A minibinder against phage antitermination protein Q

The starting design was an 86-residue helical minibinder that rested its second and fourth helices against phage antitermination protein Q.

Target sequence: MRDMSKVLERWGGWAASDHAGVDYSHIAAGFKGLLPQSGKMRLSCTDDDGLIIEGCLAQLKKRKPYEHSLLVAHYLYGISKRKIAKVRKKDEKLIRIEIQMAEGFIDGCLSMLDVCLEMDGIV

Starting binder sequence: SSERRKKPAKRLLEEAVEKMKESGEYDEETYEKWKAIAEVLADVYEANPEKGKEILRKLWEMRDEEEAEDLFILLLIESIRARAQQ

Binder helix 2 lay across the target's His26, Ile27 and Phe31. Helix 4 covered a largely nonpolar surface that included target Val72, Tyr77, Ile79 and Val87. Beside it, binder Asp70 formed salt bridges with target Lys83 and Lys86, and binder Glu78 formed one with target Arg88.

All structures here, and all gains and losses in binding, were computed rather than measured. Each design was built from the best one so far, called the parent sequence, and compared with it.

The first design carried R81H, and the predicted call was: better. Binder Arg81, on helix 4, had leaned on target Tyr66 and Ser69 while holding its positive charge near target Arg88. Histidine kept the first two contacts and added target Pro65. Being shorter and mostly uncharged at neutral pH, it probably eased the repulsion without sacrificing packing. R81H was carried forward.

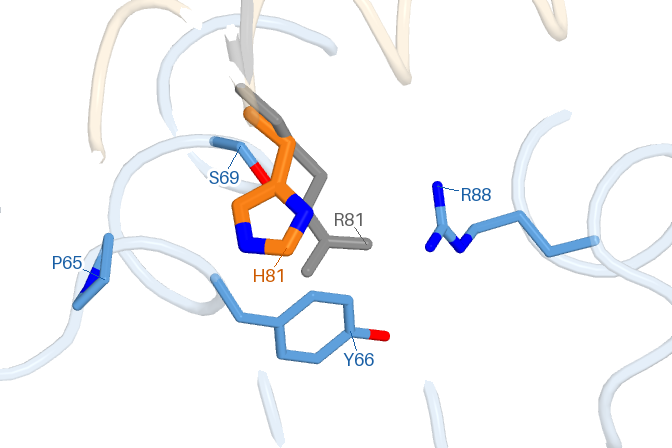
R81H with target Pro65, Tyr66, Ser69 and Arg88, showing the old side chain in gray, the new one in orange and target residues in blue. Here and below, any dashes link polar atoms that lie close in one sampled model; only those that persist from model to model count as bonds in the text.

After D70K, predicted binding to the target was greatly reduced. Binder Asp70 had paired with target Lys83 and Lys86, whereas lysine made neither salt bridge and only grazed target Val87. Putting a positive charge beside two others was the likely cause, and a new bridge from binder Glu69 to target Lys83 did not make up for it. Asp70 stayed.

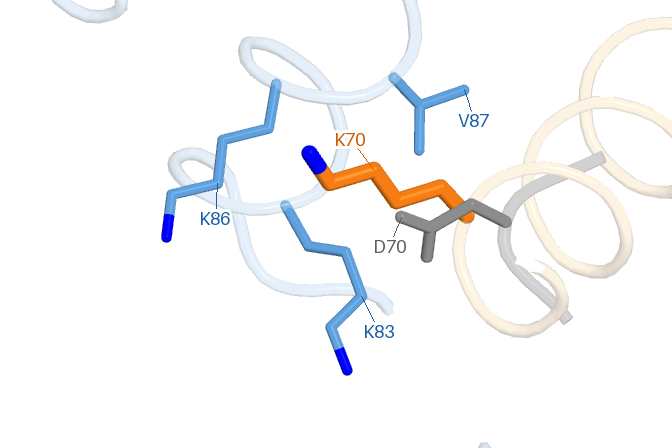
D70K with target Lys83, Lys86 and Val87.

Swapping in K33R, K35R and G52A was expected to make a stronger binder. On helix 2, Lys33 had simply rested against target Gly30; Arg33 hydrogen-bonded to that residue's backbone and reached target Leu34. Binder Lys35 had hardly met target His26 in the parent sequence, while Arg35 lay against it and hydrogen-bonded to it. Arginine's broad, flat tip suits such a mix of bonding and packing. Position 52, on helix 3, had no lasting target contact before or after. The arginines therefore seemed the likelier contributors, although no replacement was tested alone. Some contacts shifted elsewhere, with binder Ile73 gaining target Phe31 as binder Ile37 lost it. All three replacements joined R81H in the parent sequence.

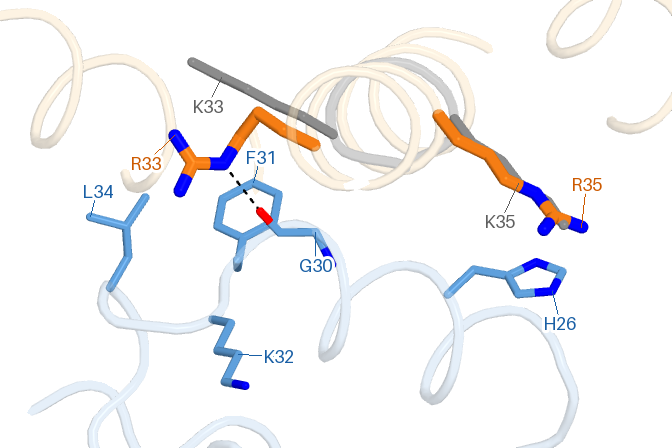
K33R and K35R with target His26, Gly30, Phe31, Lys32 and Leu34.

The binder was next altered by E78R, and its modelled grip on the target loosened sharply. Glu78, on helix 4, had formed a salt bridge with target Arg88. The variant could not be placed reliably on the target, so its contacts were unknown, but turning an attractive pair into two neighboring positive charges was a plausible cause. Glu78 was kept.

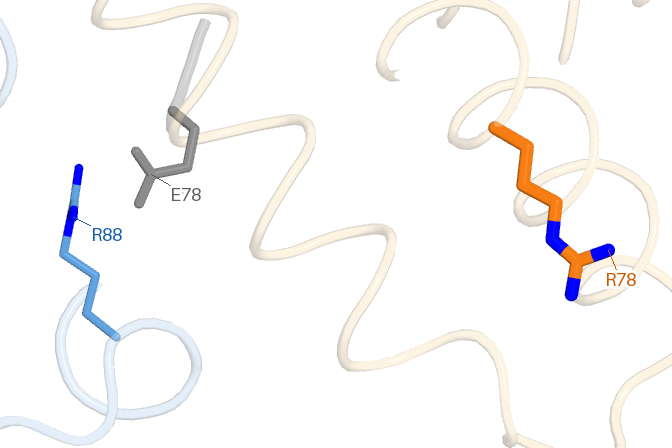
E78R laid onto the parent's pose, with target Arg88.

The complex with a binder bearing R35A, I80L and H81R was predicted to be far looser than with the parent sequence. No dependable arrangement emerged. Alanine could not supply binder Arg35's hydrogen bond to target His26, and arginine at 81 may have restored the repulsion from target Arg88. Leucine also branches differently from binder Ile80, which had fitted among target Ser69, Val72, Ala73 and Tyr77. These possible costs could not be separated, and the design was dropped.

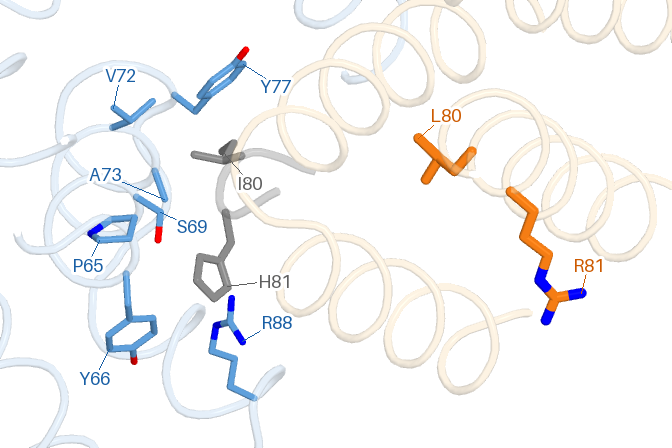
I80L and H81R laid onto the parent's pose, with target Tyr66, Ser69, Val72, Ala73, Tyr77 and Arg88.

For Q85M, the computed call was: far worse. Gln85, near the binder's C-terminus, had touched target Pro65, and with methionine the binder's placement became uncertain. The replacement exchanged a polar amide for a nonpolar group, but that one contact did not explain so large a loss. Gln85 remained.

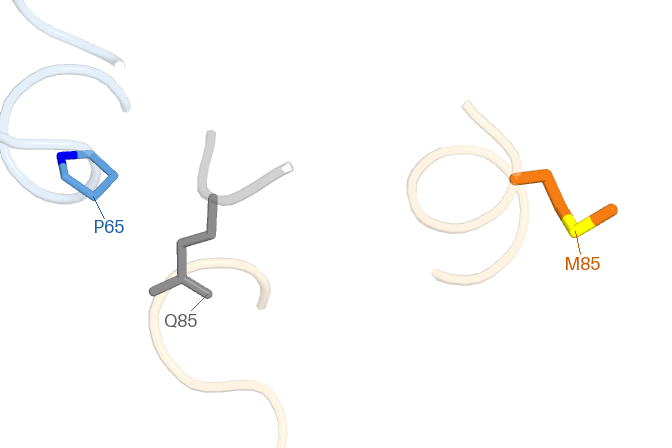
Q85M laid onto the parent's pose, with target Pro65.

Binding after E22A, E32L and I73L was estimated to be much reduced. Binder Ile73 had sat among target Phe31, Ile79, Lys83 and Val87, linking two stretches of the target. Leu73 held none of them, the binder shifted, and its Arg33 lost the hydrogen bond to target Gly30. Binder Glu32 had only skimmed the target and Glu22 had made no stable contact; neither of their replacements engaged it. The changed shape at 73 was thus the leading suspect, though unproven. None of the three was kept.

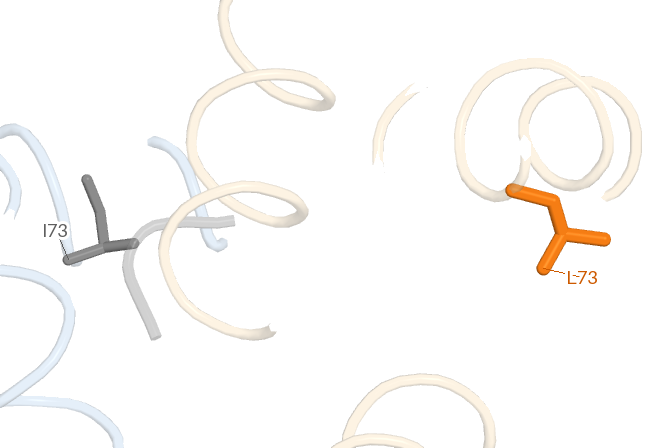
I73L, with the parent binder laid onto the new pose.

Swapping in R33N, E39Q and V40M left a far weaker binder in the prediction. All three lay on helix 2. The shorter Asn33 still touched target Gly30 but lost the backbone hydrogen bond. Gln39 removed a negative charge near target Asp23, yet gave up Glu39's hydrogen bond to target His26. Met40 only brushed target Ile27, where valine had been seated. Together they appeared to loosen this helix more than any charge relief could repay, and the parent sequence stood.

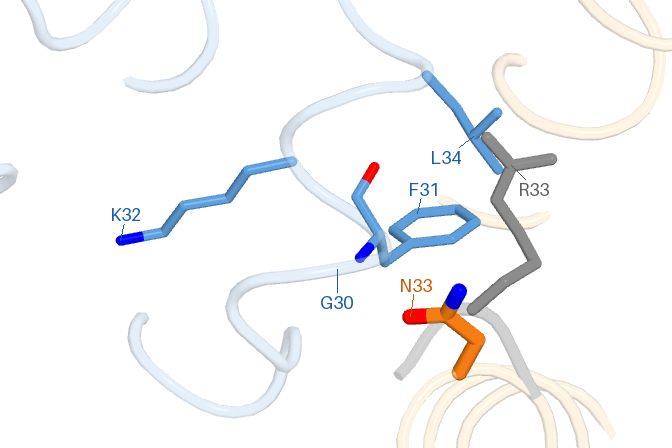
R33N with target Gly30, Phe31, Lys32 and Leu34.

When the binder was altered by R35L, its predicted grip loosened. Binder Arg35 had both packed against and hydrogen-bonded to target His26, while leucine, shorter and without polar side-chain atoms, made no lasting contact. Binder Ile73 also lost target Phe31. This single replacement suggested that reach and hydrogen bonding mattered at position 35, and arginine was retained.

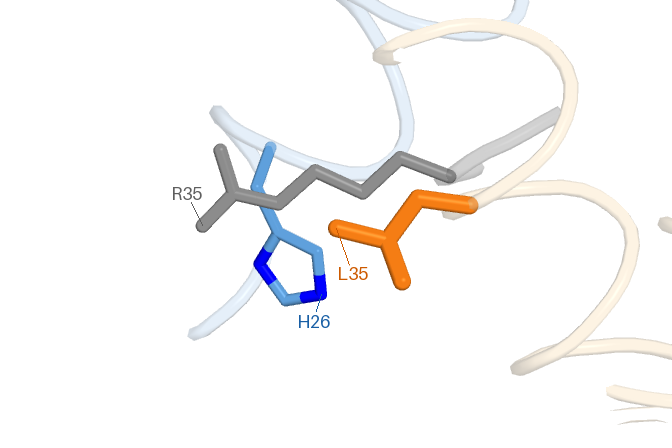
R35L with target His26.

With V40I, L74F and L76M, the modelled complex was much looser than with the parent sequence. Binder Leu76 had spanned target Ile27, Phe31 and Tyr77, but methionine kept only Tyr77. Binder Ile40 scarcely met target Ile27, while Phe74 touched target Val87 as leucine had. Binder Arg33 also lost its backbone hydrogen bond. Every replacement was hydrophobic, which suggested that shape mattered too, without showing which change cost most. All were discarded.

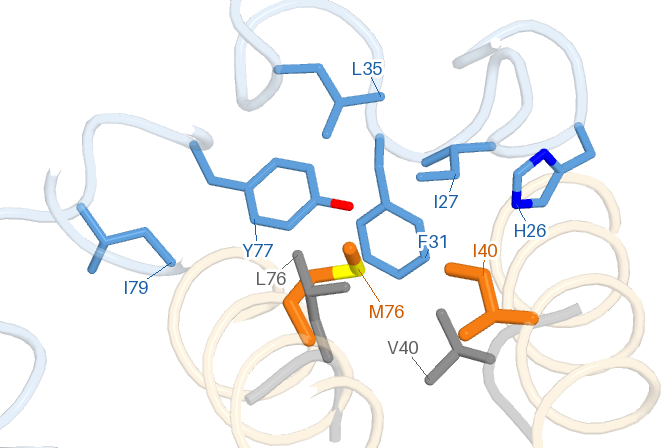
L76M and V40I with target His26, Ile27, Phe31, Leu35, Tyr77 and Ile79.

For E78L, the predicted call was: far worse. Leucine could not reproduce binder Glu78's salt bridge to target Arg88, and no trustworthy bound structure resulted. Since a neutral side chain fared badly here, as a positive one had, losing the acid seemed sufficient to do harm even without added repulsion. Glu78 again stayed.

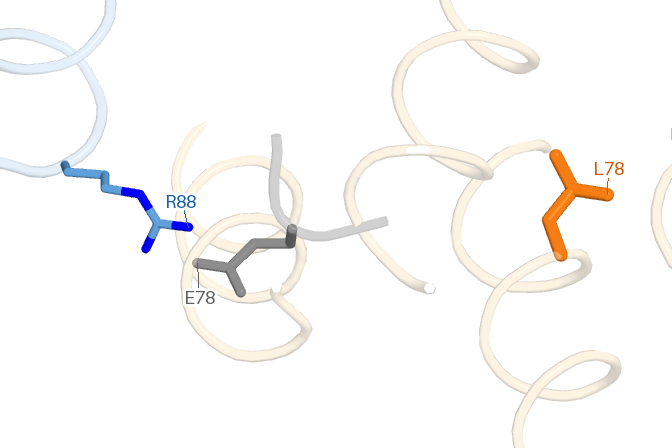
E78L laid onto the parent's pose, with target Arg88.

After E69I, computed binding fell steeply. Glu69, on binder helix 4, had lain against target Leu34, and the variant had no well-defined position on the target. A nonpolar neighbor might seem to invite isoleucine, so the old contact did not account for the result. The replacement was not adopted.

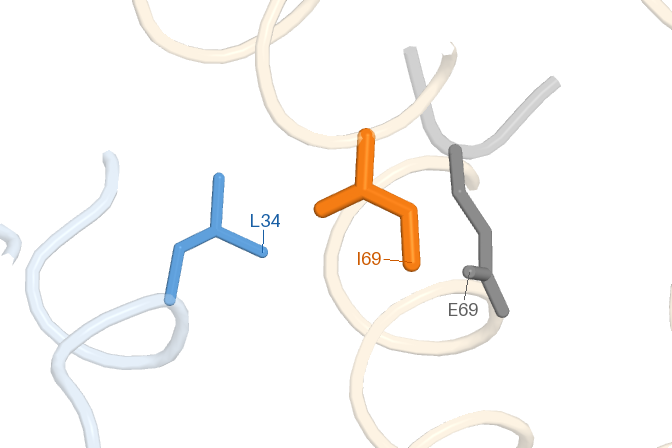
E69I with target Leu34.

Swapping in I73V, L74Y and L76P was predicted to weaken the binder severely. The original residues had together covered target Ile27, Phe31, Tyr77, Ile79, Lys83 and Val87; the new contacts could not be established. Proline lacks the backbone hydrogen a helix needs and may have distorted helix 4, but the smaller valine and bulkier tyrosine could also have contributed. The parent sequence was unchanged.

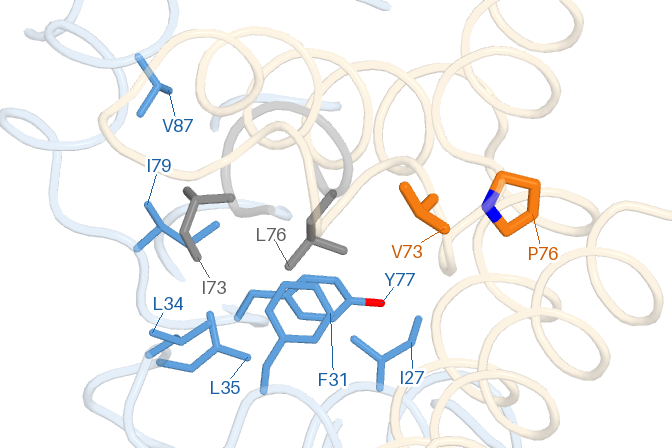
I73V and L76P laid onto the parent's pose, with target Ile27, Phe31, Tyr77, Ile79 and Val87.

The binder was then altered by A36L, F72Q and L76F, and its expected grip became far looser. Binder Ala36, Phe72 and Leu76 had all converged on target Phe31, with Ala36 also tucked against target Ile27 and Gly30. Larger side chains at 36 and 76 may have crowded this cluster, while glutamine removed an aromatic surface. With no reliable model of the complex, these remained inferences. The design was set aside.

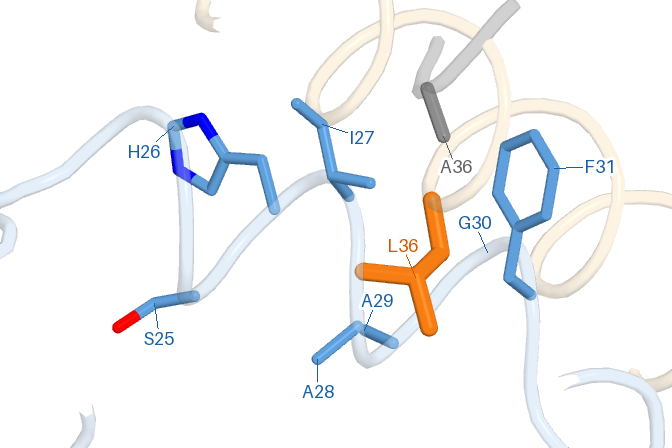
A36L laid onto the parent's pose, with target Ser25 through Phe31.

The complex with the binder bearing F72Y was predicted to be looser than with the parent sequence. Tyrosine kept phenylalanine's contacts with target Phe31 and Leu34. The losses appeared on binder helix 2, where Arg35 no longer packed against target His26 and Ala36 lost target Ile27 and Phe31. Accommodating the added hydroxyl may have disturbed that helix's seating. Phe72 was kept.

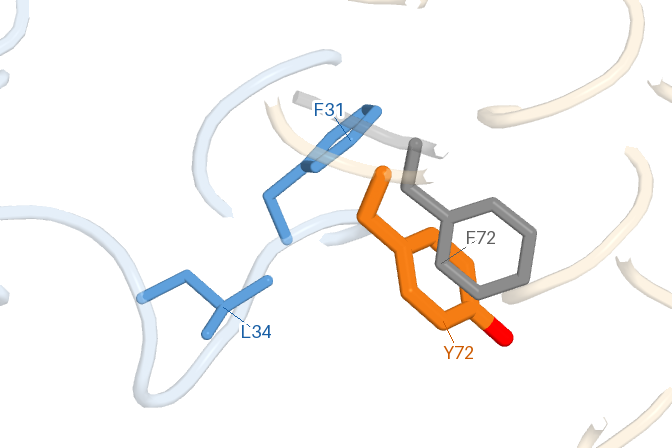
F72Y with target Phe31 and Leu34.

For I80T, the modelled call was: worse. Binder Ile80 had contacted target Ser69, Val72, Ala73 and Tyr77, and the smaller, more polar threonine reached only the first two. Binder Ala36 and Val40 also came away from target Ile27. Threonine probably underfilled a mostly nonpolar site, and it was not carried forward.

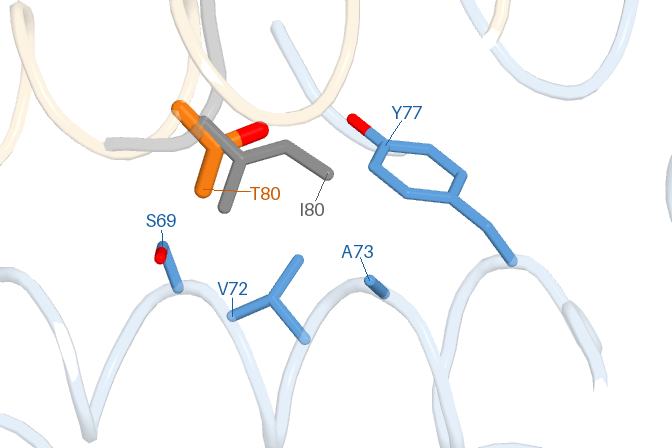
I80T with target Ser69, Val72, Ala73 and Tyr77.

The best design overall was the third, combining K33R, K35R, G52A and R81H. It was predicted to bind far better than the starting design, and its interface was modelled with confidence.

Final binder sequence: SSERRKKPAKRLLEEAVEKMKESGEYDEETYERWRAIAEVLADVYEANPEKAKEILRKLWEMRDEEEAEDLFILLLIESIHARAQQ

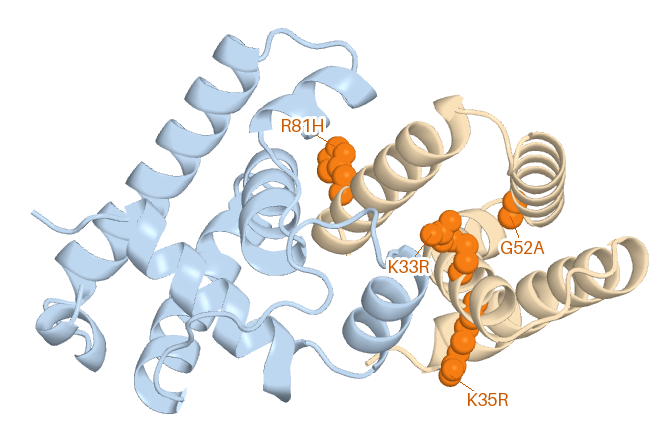
The final complex, with the target in pale blue, the binder in pale orange and the side chains changed by K33R, K35R, G52A and R81H as orange spheres.

Against this target, the predictions favored a closely fitted nonpolar core: binder Ala36, Val40, Phe72, Ile73 and Leu76 around target Ile27 and Phe31, and binder Ile80 against target Val72, Ala73 and Tyr77. Single replacements supported phenylalanine at 72 and isoleucine at 80, while the other core positions were tested only in groups.

Around that core, they favored acids at binder positions 70 and 78, facing target Lys83, Lys86 and Arg88, and histidine over arginine at binder position 81. On helix 2 they favored long hydrogen-bond donors, Arg33 and Arg35, reaching target Gly30 and His26, with the more direct evidence at 35. They argued against positive charges facing the target's basic patch, hydroxyls in the core, proline within helix 4, and nonpolar replacements for binder Glu69 or Gln85. Even exchanges among similar hydrophobic side chains could not be assumed to preserve predicted binding.